The target was vacuolar protein sorting-associated protein 28 homolog 1 (VPS28-1) from Arabidopsis thaliana, a subunit of the ESCRT-I sorting complex. The site considered here comprised two helical stretches and adjoining loops, with a mix of aromatic, methionine and charged side chains.

Target sequence: MEVKLWNDKREREMYENFAELYAIIKATEKLEKAYIRDLISPSEYETECQKLIVHFKTLSASLKDMVPNIERFAETYKMDCSAAVYRLVTSGVPATVEHRAAASASTSSSASVVAECVQNFITSMDSLKLNMVAVDQVYPLLSDLSASLNKLSILPPDFEGKIKMKEWLLRLSKMGASDELTEQQARQLHFDLESSYNSFMAALPNAGN

Starting antibody Fv: VH: QVQLVQSGAEVKKPGASVKVSCKASGYTFTLYGINWVRQAPGQGLEWMGWISAYEGYTDYAQKVQGRVTMTADTSTSTAYMDLRSLRSDDTAVYYCARDRGWLPYYGMDVWGQGTTVTVSS VL: DIVMTQTPLSLSVTPGQPASISCKSSQSLLHSDGKTYLYWYLQKPGQPPQLLIYEVSNRFSGVPDRFSGSGSGTDFTLKISRVEAEDVGIYYCMQSIKLPLTFGQGTKVEIK

All structures and outcomes were computed, and none came from a binding experiment. The prefixes H: and L: mark the binder's heavy and light chains, each numbered sequentially, and unprefixed residues belong to the target. Each step was made on the running best, initially the starting design, and compared with it.

## Step 1

Three edits, L to T at position H:31, G to A at position H:33 and L to F at position L:101, left computed binding as poor as before. The first two lay in CDR-H1 and the third in CDR-L3. Neither design could be placed reliably on the target, so there were no contacts to compare, and the starting design was retained.

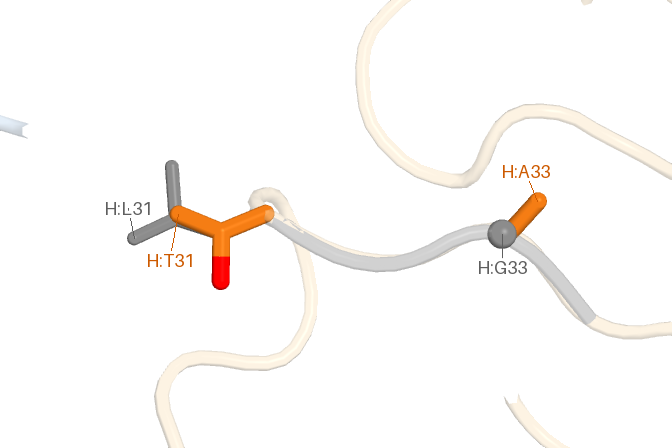
L to T at H:31 and G to A at H:33, with the old binder overlaid on the new pose, old side chains gray and new ones orange; target residues, blue in close-ups, were too distant to draw. Only one of the repeated predictions is pictured each time, with dashes for its possible hydrogen bonds; the discussion ignores those that don't recur across predictions.

## Step 2

With W to F at position H:102, computed binding went up sharply, and the variant became the running best. Whereas the tryptophan design had lacked a dependable pose, the phenylalanine in CDR-H3 rested against F18 and M66. A smaller ring without the polar indole nitrogen probably fitted better against these hydrophobic residues.

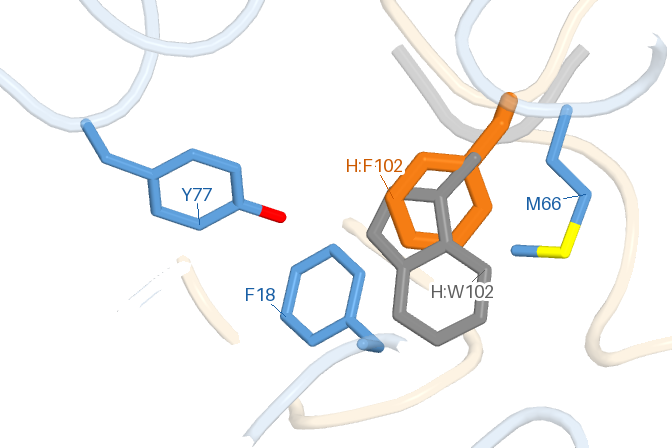
W to F at H:102, with target F18, M66 and Y77.

## Step 3

Combining L to R at position H:31 with Y to W at position H:57 made little difference to predicted binding. The leucine had touched M14 and M66, but the arginine found no stable partner. In CDR-H2, the tryptophan preserved the tyrosine's contact with Y77 and added a hydrogen bond to the T76 backbone. Hydrogen bonds from H:Y54 to the M14 backbone and from L:H31 to R72 disappeared, so gains and losses may have cancelled. Neither edit was kept.

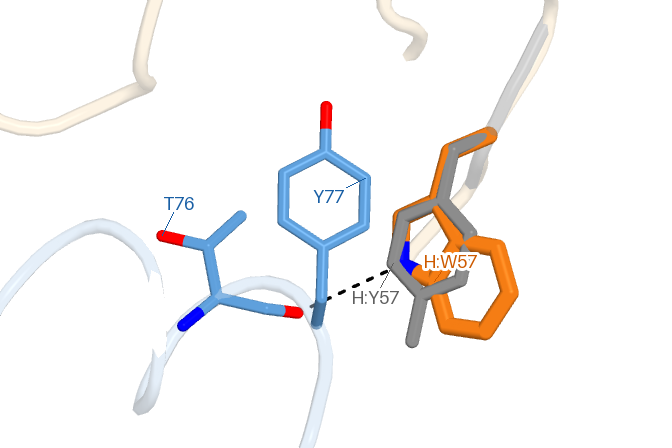
Y to W at H:57 beside target T76 and Y77, with the old binder overlaid on the new pose.

## Step 4

On its own, L to R at position H:31 left computed binding about level and was not adopted. The arginine retained the leucine's contact with M14, plausibly through its aliphatic stem, but lost that with M66. This position apparently did not require a wholly hydrophobic residue.

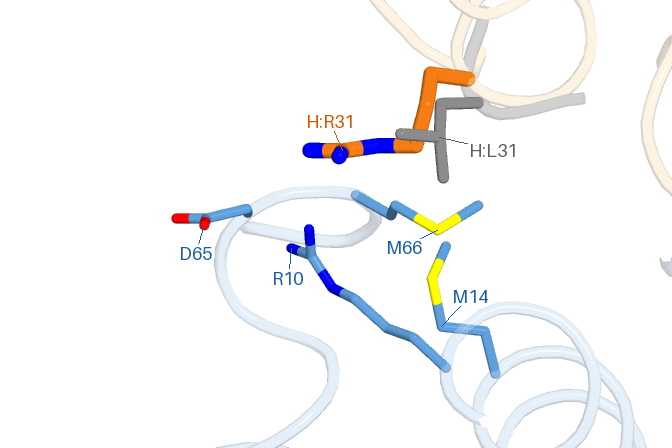
L to R at H:31, with target R10, M14, D65 and M66.

## Step 5

The edits Y to R at position H:57, F to V at position H:102 and Y to D at position L:37 were predicted to weaken binding greatly and were discarded. Previously, H:Y57 had lain against Y77, H:F102 had met F18 and M66, and L:Y37 in CDR-L1 had grazed R72. The variant had no trustworthy pose. Removing three rings may have stripped away too much packing surface, although no single edit could be blamed.

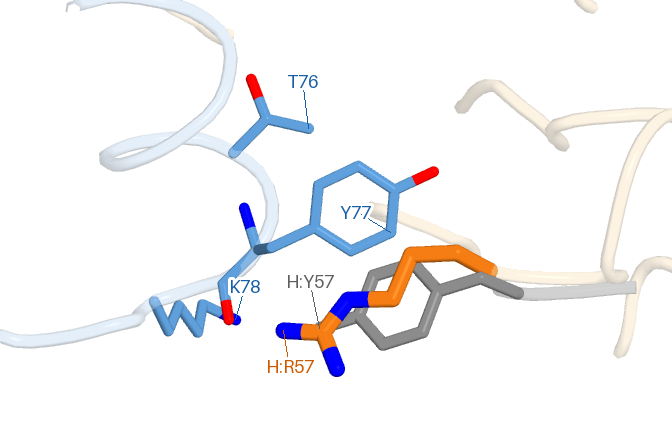
Y to R at H:57, with target T76, Y77 and K78.

## Step 6

A variant with L to F at position H:31, Y to V at position H:57 and H to Q at position L:31 was expected to be a weaker binder. The original heavy-chain residues had contacted M14, M66 and Y77, while the CDR-L1 histidine had hydrogen-bonded to R72 and E75. The replacements may have disturbed these interactions, but their placement was too uncertain to tell. The running best stood.

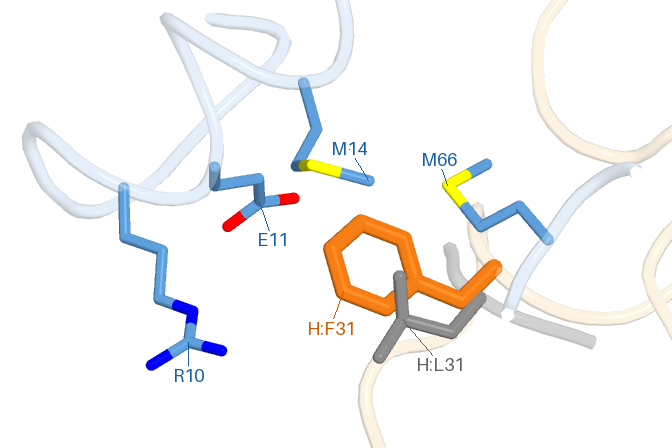
L to F at H:31, with target R10, E11, M14 and M66.

## Step 7

Together, T to K at position H:30, L to R at position H:31 and Y to I at position H:54 were predicted to strengthen binding, and all were carried forward. In CDR-H1, the threonine had only brushed E11, whereas the longer, positive lysine formed a salt bridge with it and also reached M14. H:R31 kept contact with M66 but not M14. In CDR-H2, the isoleucine still met M14, Y15 and F18, without the tyrosine's hydrogen bonds to the target backbone.

Elsewhere, H:E55 shifted its packing from F18 to Y15, and L:H31 lost its hydrogen bond to R72. The salt bridge was a plausible source of the gain, but the lysine was never tested alone.

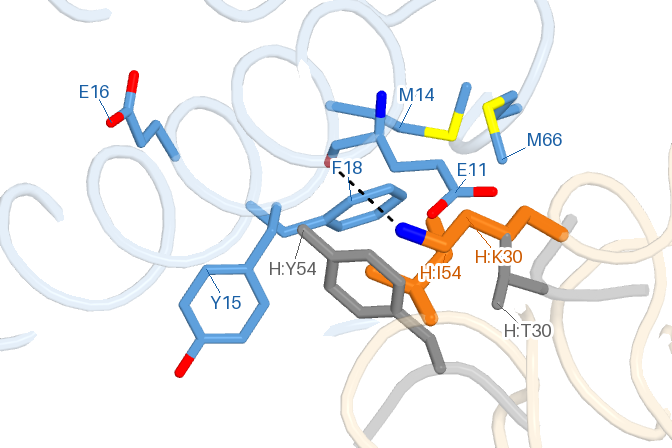
Y to I at H:54 and T to K at H:30, with target residues including E11, M14, Y15 and F18.

## Step 8

After Y to W at position H:57, D to Q at position L:33 and I to D at position L:97, computed binding went down steeply. In the running best, H:Y57 had contacted Y77, L:D33 in CDR-L1 had hydrogen-bonded to N69, and the backbone of L:I97 in CDR-L3 had bonded to R72. No reliable pose remained. The tolerance of tryptophan in step 3 pointed toward the light-chain edits, though that background differed. All three were dropped.

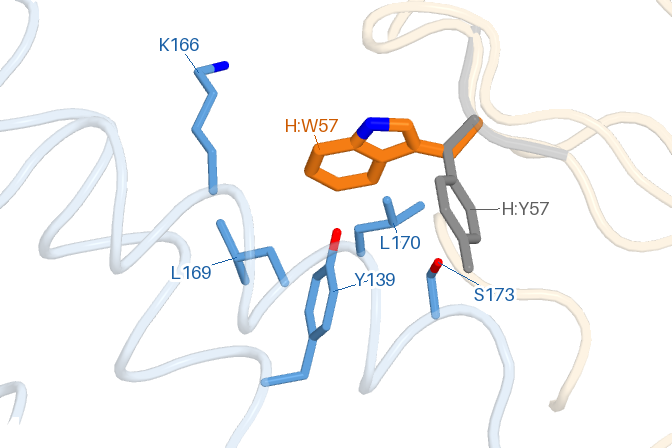
Y to W at H:57 near target Y139, K166, L169, L170 and S173, with the old binder overlaid on the new pose.

## Step 9

Pairing L to N at position H:103 with H to Y at position L:31 gave what was expected to be a much weaker binder, which was set aside. The CDR-H3 leucine had nestled against R72, F73 and T76, and the histidine had touched R72 while hydrogen-bonding to E75. The new contacts could not be established. A polar asparagine may have suited the leucine's niche poorly, or the larger tyrosine may have crowded R72.

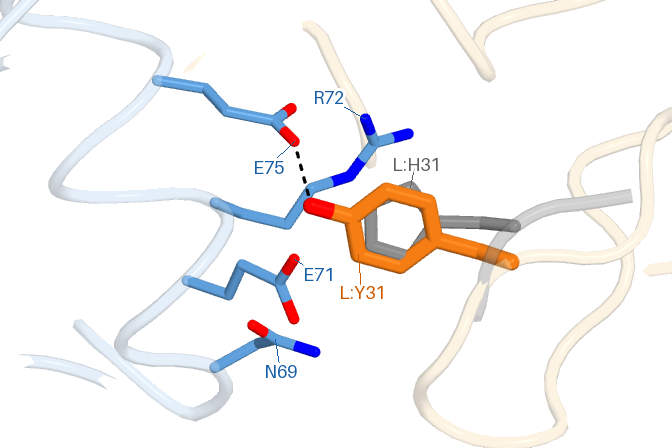
H to Y at L:31, with target N69, E71, R72 and E75.

## Step 10

With K to R at position H:30, R to T at position H:31 and I to L at position H:54, computed binding went up slightly, giving a new running best. H:R30 preserved the E11 salt bridge and the packing against E11 and M14. H:T31 touched M14 instead of M66, and H:L54 retained Y15 and F18 but gave up M14. These modest rearrangements did not clearly explain the gain.

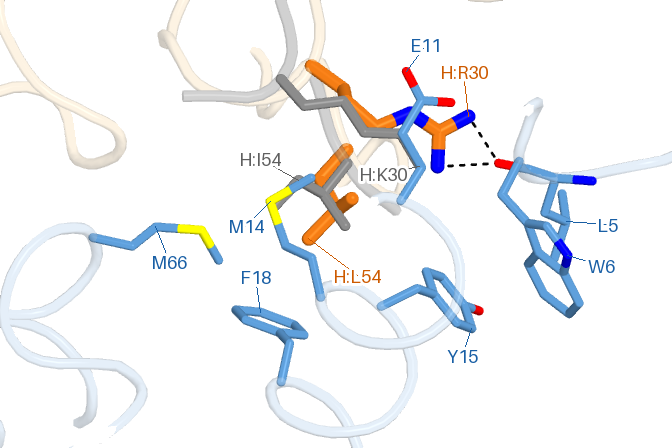
K to R at H:30 and I to L at H:54, with target residues including E11, M14, Y15 and F18.

## Step 11

The edits T to S at position H:28, R to K at position H:30 and T to R at position H:31 left predicted binding essentially unchanged and were not kept. The CDR-H1 serine skimmed E11, where the threonine had made no lasting contact. H:K30 touched E11 without the salt bridge or the M14 contact, and H:R31 sat near the similarly charged R10 instead of against M14. The contacts did not explain why these changes cost so little.

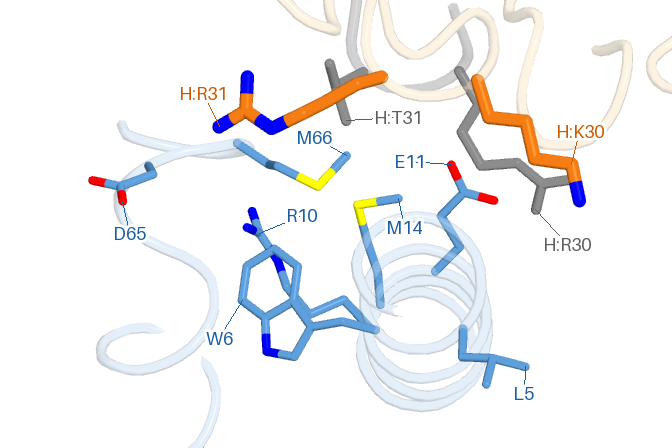
R to K at H:30 and T to R at H:31, with target residues including R10, E11 and M14.

## Step 12

Introducing R to K at position H:30, T to R at position H:31 and G to K at position H:101 was predicted to weaken binding severely, so the running best remained. The pose became uncertain, and the earlier CDR-H1 contacts with E11 and M14 could no longer be assigned. Because the first two edits had been tolerated in step 11, the CDR-H3 lysine was the likeliest cause. The glycine had made no consistent target contact, but its small size or flexibility may have supported the loop's shape.

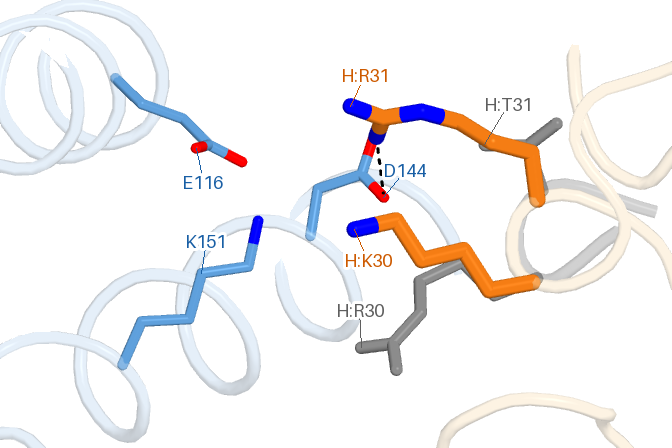
R to K at H:30 and T to R at H:31 near target E116, D144 and K151, with the old binder overlaid on the new pose.

## Step 13

The single edit E to Y at position H:55 sent computed binding far down and was rejected. The CDR-H2 glutamate had lain against F18 and Y77 and hydrogen-bonded to Y77, whereas the tyrosine variant had no well-defined placement. Despite the aromatic surroundings, a bulky ring apparently could not substitute for a slimmer side chain ending in a carboxylate.

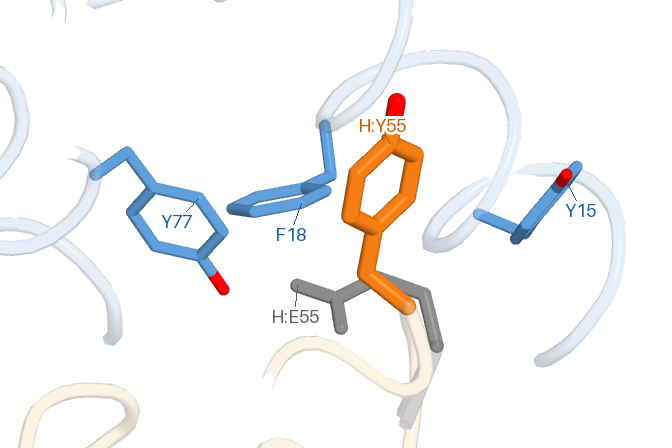
E to Y at H:55, with target Y15, F18 and Y77.

## Step 14

Following G to K at position H:56, computed binding held roughly steady. The CDR-H2 glycine had lacked a stable target contact, and the lysine only just reached L5. H:T74 gained a hydrogen bond to N7 and contact with E11, but these peripheral additions seemed to contribute little. The edit was not retained.

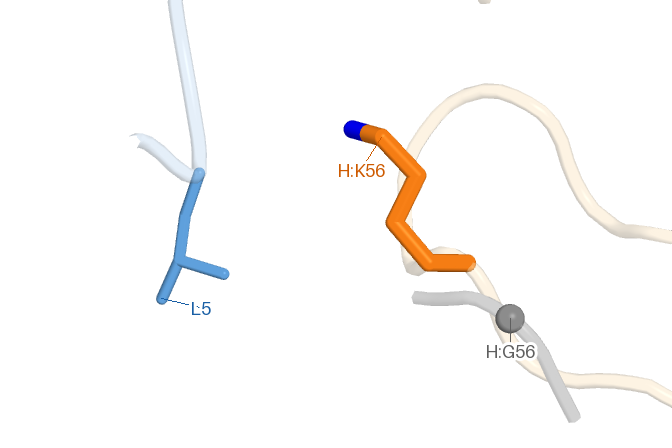
G to K at H:56, with target L5.

## Final design and target preferences

The best design overall came from step 10 and was expected to be a far stronger binder than the start, although its modelled interface carried only moderate confidence. It differed from the start by T to R at position H:30, L to T at position H:31, Y to L at position H:54 and W to F at position H:102.

Final sequence: VH: QVQLVQSGAEVKKPGASVKVSCKASGYTFRTYGINWVRQAPGQGLEWMGWISALEGYTDYAQKVQGRVTMTADTSTSTAYMDLRSLRSDDTAVYYCARDRGFLPYYGMDVWGQGTTVTVSS VL: DIVMTQTPLSLSVTPGQPASISCKSSQSLLHSDGKTYLYWYLQKPGQPPQLLIYEVSNRFSGVPDRFSGSGSGTDFTLKISRVEAEDVGIYYCMQSIKLPLTFGQGTKVEIK

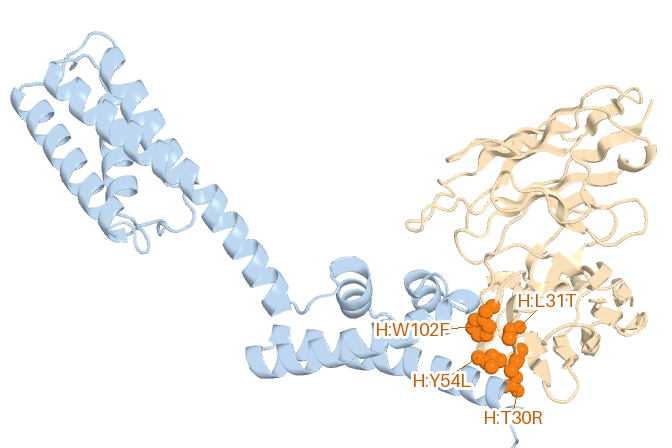
The final complex, with the target pale blue, the binder pale orange and side chains differing from the start as orange spheres.

The predictions favored a closely fitted hydrophobic center surrounded by polar contacts. Single edits gave the clearest support for phenylalanine at H:102, against F18 and M66, and glutamate at H:55, bonded to Y77. Combined edits suggested leucine at H:103, an aliphatic residue at H:54, an aromatic ring at H:57 and a long, positive side chain at H:30 near E11, although the salt bridge itself appeared dispensable. H:31 accepted leucine, arginine or threonine.

In the final model, the light chain engaged R72 through L:H31 and the backbones of L:S96 and L:I97, while L:S32 and L:D33 hydrogen-bonded to E71 and N69, respectively. H:W50 and H:Y105 met T76, and H:D59 paired with K78, though these three were never varied.

The predictions argued against tryptophan at H:102, tyrosine at H:55 and, less directly, lysine at H:101. They also disfavored every combination that removed the ring at H:57 or replaced L:H31, L:D33 or L:I97, and they gave no clear reward for extra contacts at the rim.